Researcher: The target is FAD assembly factor SdhE, with this sequence: MYTAEQKARIKWACRRGMLELDVVIMPFFEECFDSLTESEQDDFVALLESDDPDLFAWVMGHGRCENLGLAAMVDKIVAHNLSKVR

The starting minibinder is: MSKEEKEIDELTSKLMKLFRKLFRKEVKEKIKENGKISYEEIQKIFLRFLPIFRKEVEKLRENN

Folding the sequences together gives this model.
């Protein structure tokens, strides 16, 4: 279970300085993180350790993370964002 | 990685760079027009491009 202090640090890590990533990752964190299972929350936090170019490529559908849990987490992030497209 | 897979990867990388360039251009144009841009406006611009790019990548993998 993540504490409020831990979530504040995770929220800060969601700010990548790459605009394309910021508008994808931050809304998912704010809207979905608390609804994830603990295992999925761990995968999200681990995913934030990835380099921006890798993370962006995966979001765009170019390549896939070798770690199956992280790859599934990217899928969840993308699906959430695509559900918001009218 | 096969030669065909390398070619698809290279084309996809070029398409991703183009998408990023177009996205940033639209953000800059909105700032130029309004003097500023909100996070919500940036998000709306990106979400218009995201499904288009992912569909084009899928086409590259299916057609080649």
């Amino acid at each position: 279970m993540y504490t409020a202090e831990q979530k504040a640090r995770i929220k800060w890590a969601c700010r990548r300085g790459m605009l394309e990533l910021d508008v994808v990752i931050m809304p998912f964190f704010e809207e979905c993180f608390d609804s994830l299972t603990e295992s999925e929350q761990d995968d999200f936090v681990a995913l934030l350790e990835s380099d921006d170019p890798d993370l962006f490529a995966w979001v765009m559908g170019h390549g896939r993370c070798e770690n199956l849990g992280l790859a599934a987490m990217v899928d969840k992030i993308v699906a959430h964002n695509l559900s918001k497209v009218r | 990685m096969s030669k065909e897979e390398k070619e698809i990867d290279e084309l996809t990388s070029k398409l991703m760079k183009l998408f990023r360039k177009l996205f940033r251009k639209e953000v800059k144009e909105k700032i130029k027009e309004n003097g500023k841009i909100s996070y919500e406006e940036i998000q709306k611009i990106f979400l218009r491009f995201l499904p288009i790019f992912r569909k084009e990548v899928e086409k590259l993998r299916e057609n080649n």

Both the structures and the binding outcomes are computed predictions, not measurements. What happens with Asp9Glu and Phe46Arg in the binder?

Modeller: Predicted affinity falls sharply, and the parent stays. Binder Asp9 rests against target His62, while Phe46 sits among target Glu20, Val23, Val24, Phe56 and Met60. The mutant cannot be placed reliably. Burying a charge in that mostly hydrophobic patch is the likely problem, though the replacements are not separated.

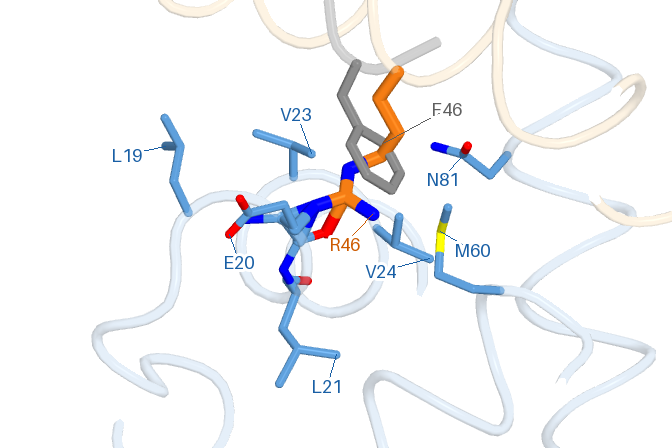
Phe46Arg near target Val23, Val24 and Met60, with the old side chain gray, the new one orange and target residues blue. Dashes in these pictures mark polar contacts in a single prediction; the text follows the consensus of the predictions, so the two can differ.

Researcher: What about Gln43Arg with Lys44Gln?

Modeller: Predicted affinity rises, and this mutant becomes the parent. On the binder's second helix, Gln43 touches only target Val23. Arginine keeps that contact, reaches target Pro27 and Lys84, forms a salt bridge with Glu31 and hydrogen-bonds to Asn81. Binder Lys44 has no steady partner, whereas glutamine hydrogen-bonds to the backbone of target Lys84 and Arg86. Binder Glu40 also gains a salt bridge with Arg86. Either replacement could account for the gain.

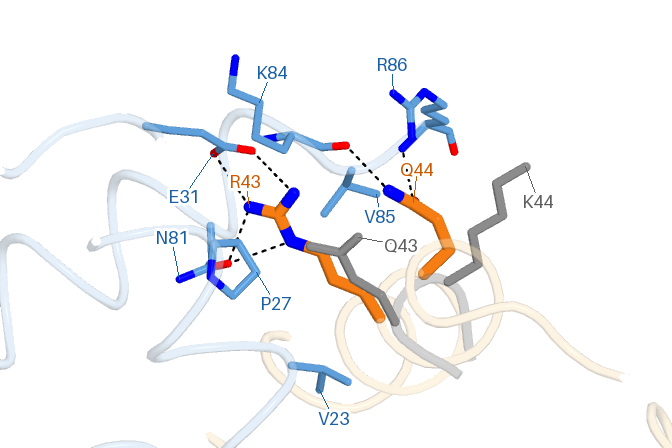
Gln43Arg and Lys44Gln with target Val23, Pro27, Glu31, Asn81, Lys84 and Arg86.

Researcher: And Arg61Tyr?

Modeller: Predicted affinity is essentially unchanged, so the parent keeps Arg61. Near the end of the second helix, arginine's hydrogen bond to the backbone of target Gly61 gives way to tyrosine's bond to target His62. That histidine also swaps binder Ser13 for Asp9 as a bonding partner. These look like even trades.

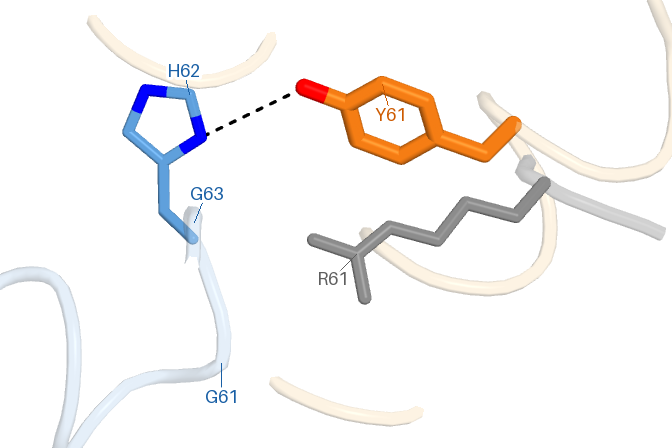
Arg61Tyr beside target Gly61, His62 and Gly63.

Researcher: How does Glu40Val fare?

Modeller: It brings a large fall in predicted affinity and is dropped. Binder Glu40, early in the second helix, pairs with target Arg86, which uncharged valine cannot do. The mutant has no dependable bound arrangement, however, and that lost salt bridge may not explain so large an effect.

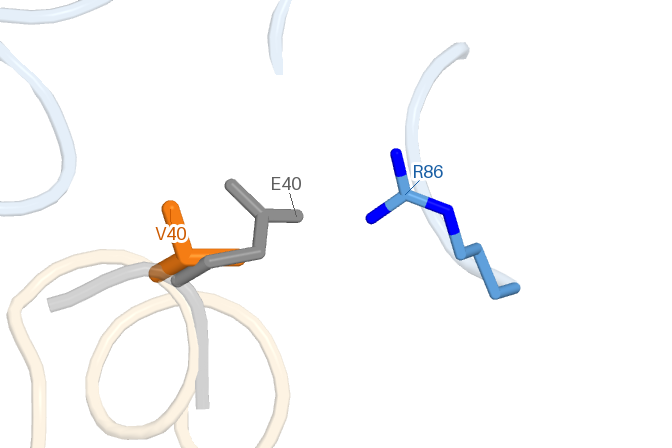
Glu40Val laid onto the parent's pose, beside target Arg86.

Researcher: What do Phe23Lys and Arg54Trp do together?

Modeller: Predicted affinity falls steeply, so neither is kept. Binder Phe23, on the first helix, lies against target Leu19 and Glu20. Arg54, on the second, hydrogen-bonds to the backbone of target Trp58 and Val59 and touches Met60 and Val78. Where the mutant sits is uncertain. Lysine gives up an aromatic face, and rigid tryptophan probably cannot reproduce arginine's bonds, so either could be responsible.

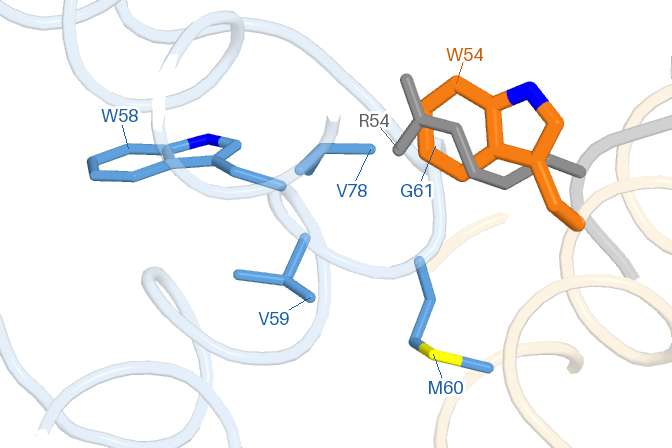
Arg54Trp with target Trp58, Val59, Met60 and Val78.

Researcher: And Phe46Tyr with Arg61Phe?

Modeller: Predicted affinity falls far below that of the parent, which stays. No trustworthy complex emerges. Tyrosine would bring a hydroxyl into binder Phe46's greasy site by target Val23, Val24, Phe56 and Met60, while phenylalanine would lose Arg61's bond to target Gly61. Since binder position 61 tolerates tyrosine's ring, I suspect the hydroxyl at 46, but the pair does not prove it.

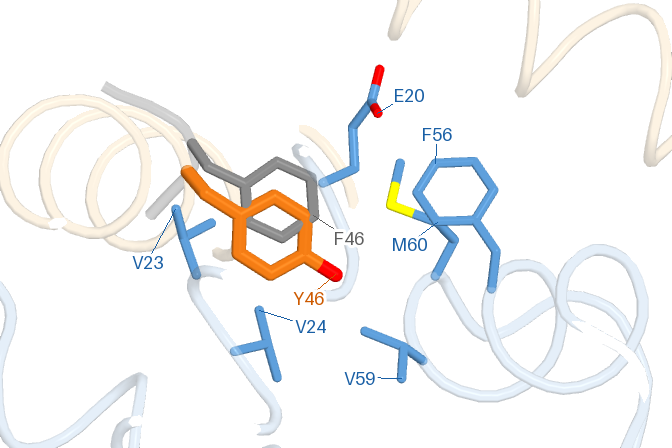
Phe46Tyr laid onto the parent's pose, among target Val23, Val24, Phe56 and Met60.

Researcher: What about Leu47His and Leu50Arg?

Modeller: The pair is rejected, with a severe fall in predicted affinity. Midway along the second helix, binder Leu47 contacts target Asn81 and Val85, and Leu50 contacts target Val59, Met60 and Leu82. The mutant's placement is too uncertain to give new contacts. Polar side chains probably shed water at a cost that this largely nonpolar surface cannot repay.

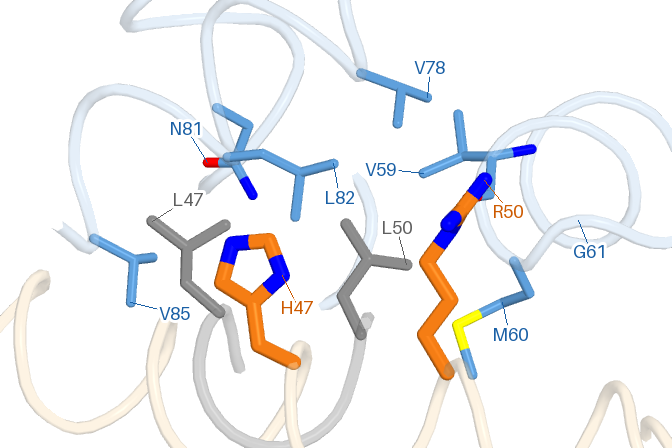
Leu47His and Leu50Arg with target Val59, Met60, Asn81, Leu82 and Val85.

Researcher: What does Asp9Trp do?

Modeller: Predicted affinity rises, and Trp9 joins the parent. On the first helix, aspartate touches only target His62, while tryptophan covers both His62 and Gly63. Its broad ring plausibly suits this loop. Binder Thr12 now hydrogen-bonds to His62 instead of simply resting against it. The gain comes even though binder Glu40 loses its salt bridge with target Arg86.

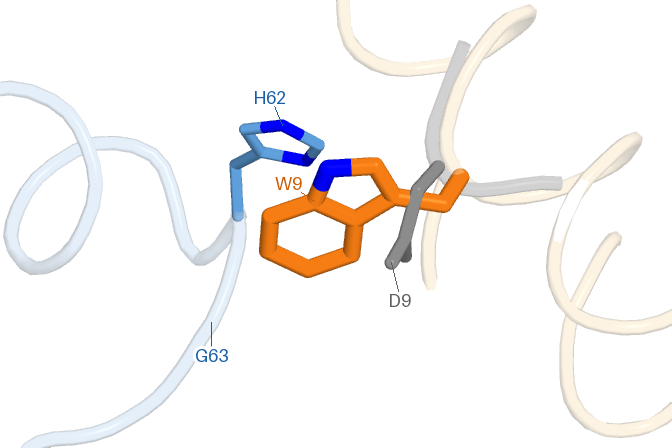
Asp9Trp beside target His62 and Gly63.

Researcher: How about Phe23Leu with Gln44Phe?

Modeller: There is a large fall in predicted affinity, and the parent stands. Leucine at binder position 23 keeps target Glu20 but loses Leu19. Phenylalanine at 44 only grazes target Val85 and cannot make glutamine's hydrogen bonds to the backbone of Lys84 and Arg86. Both losses may contribute.

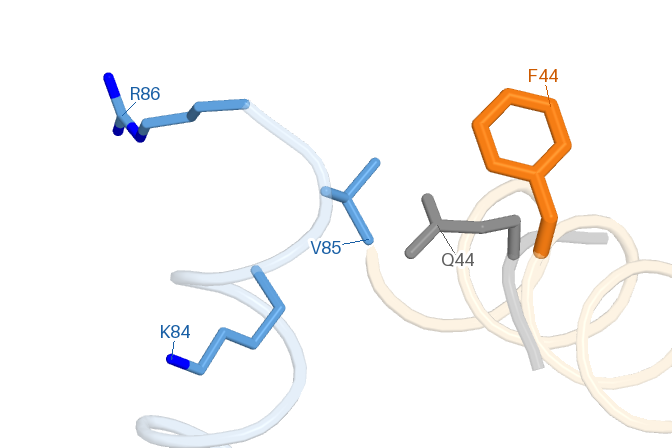
Gln44Phe near target Lys84, Val85 and Arg86.

Researcher: And Ile42Lys?

Modeller: Predicted affinity falls, so Ile42 stays. This second-helix isoleucine nestles against target Leu19 and Val23, whereas lysine retains only Leu19. Binder Gln44 also loses its bonds to the target backbone. A branched, nonpolar side chain seems to fit these hydrophobic neighbours better than a flexible, charged one.

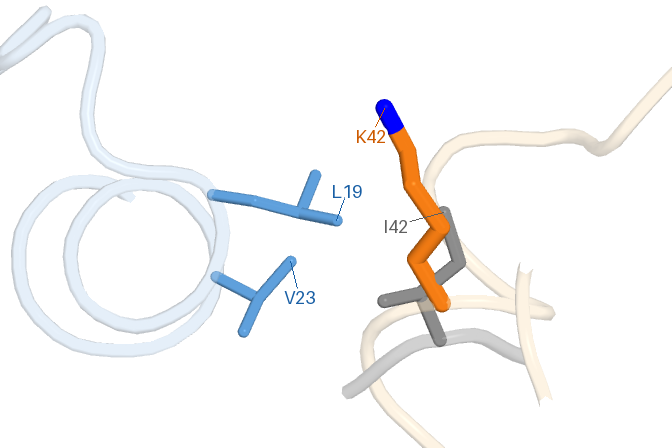
Ile42Lys with target Leu19 and Val23.

Researcher: What happens with Ser13Ala and Arg43Tyr?

Modeller: Predicted affinity falls a long way, and neither carries forward. Alanine loses binder Ser13's hydrogen bond to target His62. Tyrosine preserves Arg43's contacts with target Val23, Pro27, Lys84 and Asn81, but not the salt bridge with Glu31. Binder Gln44's bonds to the target backbone disappear too. The polar losses may explain the fall, though their shares are unknown.

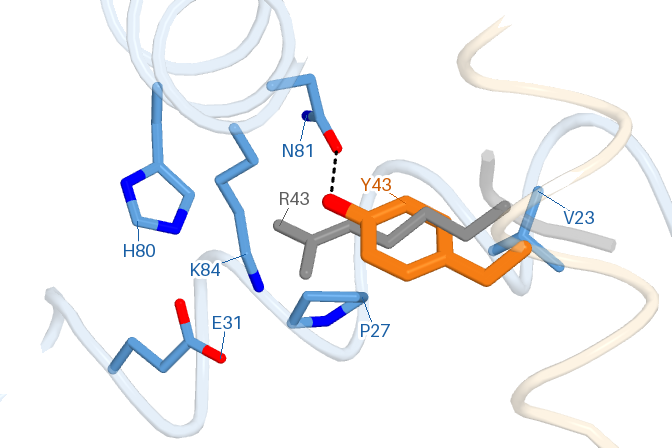
Arg43Tyr among target Val23, Pro27, Glu31, Asn81 and Lys84.

Researcher: What about Phe23Val with Glu40Gly?

Modeller: The parent is retained because predicted affinity falls. The short valine loses binder Phe23's hold on target Leu19 and Glu20. Binder position 40 has no steady contact before or after, although glycine could loosen the helix. Nearby, binder Arg43 loses its salt bridge with target Glu31. Either replacement could matter.

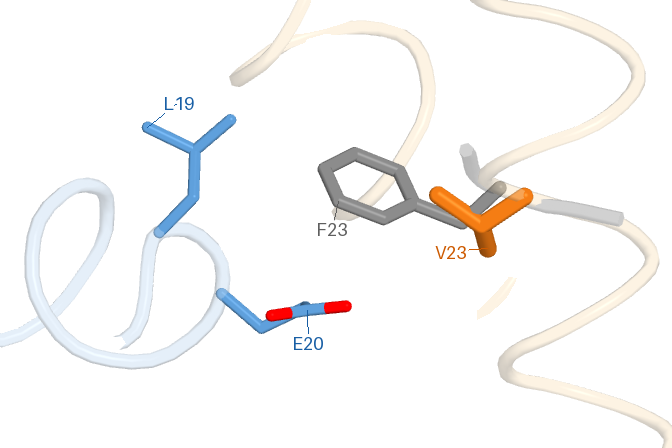
Phe23Val beside target Leu19 and Glu20.

Researcher: And Trp9His?

Modeller: Predicted affinity falls, leaving Trp9 in place. Histidine still touches target His62 and adds a hydrogen bond to it, but no longer reaches Gly63, and binder Thr12 loses its own bond to His62. Together with the aspartate result, this suggests that broad coverage of the loop matters more here than a polar side chain.

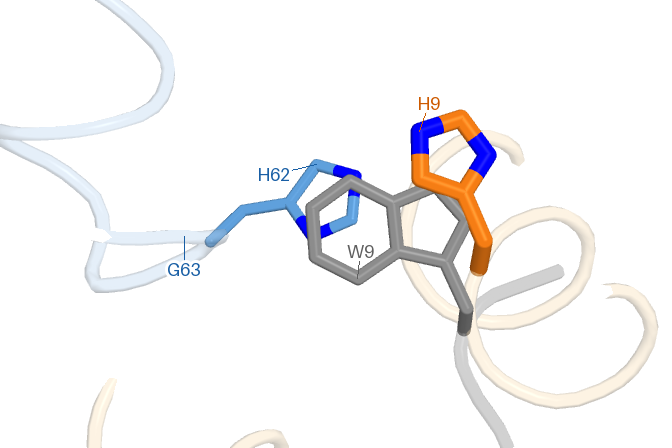
Trp9His with target His62 and Gly63.

Researcher: How does Leu50Phe fare?

Modeller: Predicted affinity rises, making this mutant the parent. Binder Leu50 touches target Val59 and Met60, and phenylalanine keeps both while extending to Val78, Asn81 and Leu82. The larger ring appears to fill the space between these target helices better. Binder Arg43 loses its salt bridge with target Glu31, so that pairing seems dispensable.

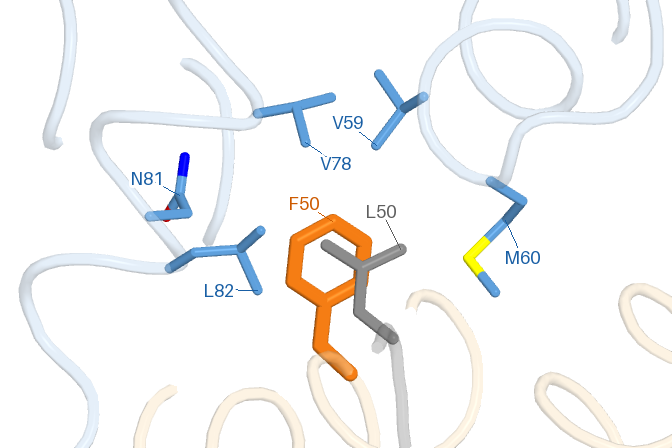
Leu50Phe among target Val59, Met60, Val78, Asn81 and Leu82.

Researcher: What do Phe23Met and Val57Ser do?

Modeller: Predicted affinity falls sharply, and both are discarded. Methionine keeps target Glu20 but loses Leu19, and neighbouring binder Arg24 loses its salt bridge with Glu20. On the second helix, serine trades Val57's contact with target Gly61 for a hydrogen bond to the backbone of Met60. Lost packing at either site may outweigh that bond.

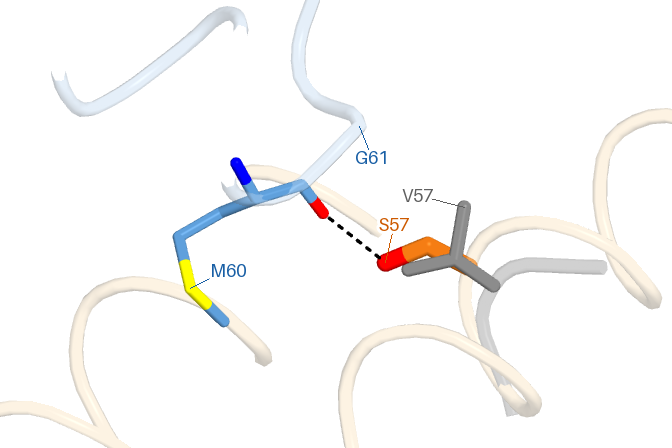
Val57Ser beside target Met60 and Gly61.

Researcher: And Pro51Leu?

Modeller: A steep fall in predicted affinity keeps Pro51 in the parent. Proline touches target Val85, and leucine touches Leu82 as well, so the local contacts do not explain it. Removing proline may change the bend of the second helix and shift the binder. That would fit the loss of hydrogen bonds from the backbone of binder Trp9 and Ser13 to target His62.

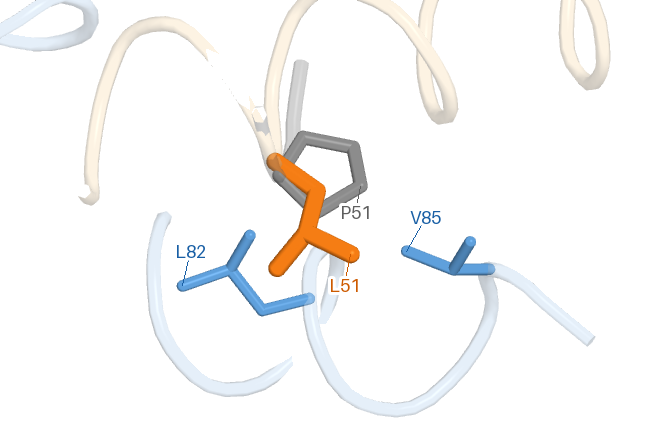
Pro51Leu with target Leu82 and Val85.

Researcher: Which design is best overall?

Modeller: The one carrying Asp9Trp, Gln43Arg, Lys44Gln and Leu50Phe. Its predicted affinity is far above the starting design's, and its interface is modelled with confidence. Its sequence is: MSKEEKEIWELTSKLMKLFRKLFRKEVKEKIKENGKISYEEIRQIFLRFFPIFRKEVEKLRENN

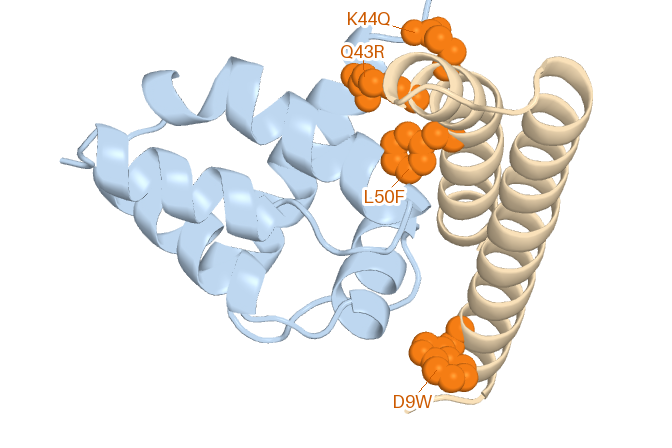
The final complex, with the target pale blue, the binder pale orange and the side chains from Asp9Trp, Gln43Arg, Lys44Gln and Leu50Phe as orange spheres.

Researcher: What does this target want from a binder?

Modeller: The predictions favor large aromatic side chains at binder positions 9 and 50: tryptophan against target His62, and phenylalanine between target Val59, Met60, Val78 and Leu82. They also favor nonpolar Ile42 against target Leu19 and Val23, and keeping Pro51.

Paired replacements give less direct support for binder Phe23, Phe46, Leu47 and Val57 as nonpolar packing residues, and for Ser13 and Arg54 as polar ones. Arg43 and Gln44 are favored together, though only Arg43 keeps steady contacts in the final complex, including hydrogen bonds to target Asn81 and the backbone of Val23.

The predictions argue against putting charged or polar groups on the hydrophobic patches, shrinking Trp9, removing Phe23's ring, or placing valine at binder position 40. An added contact or hydrogen bond does not by itself raise predicted affinity, so each replacement needs weighing against what the rest of the interface loses.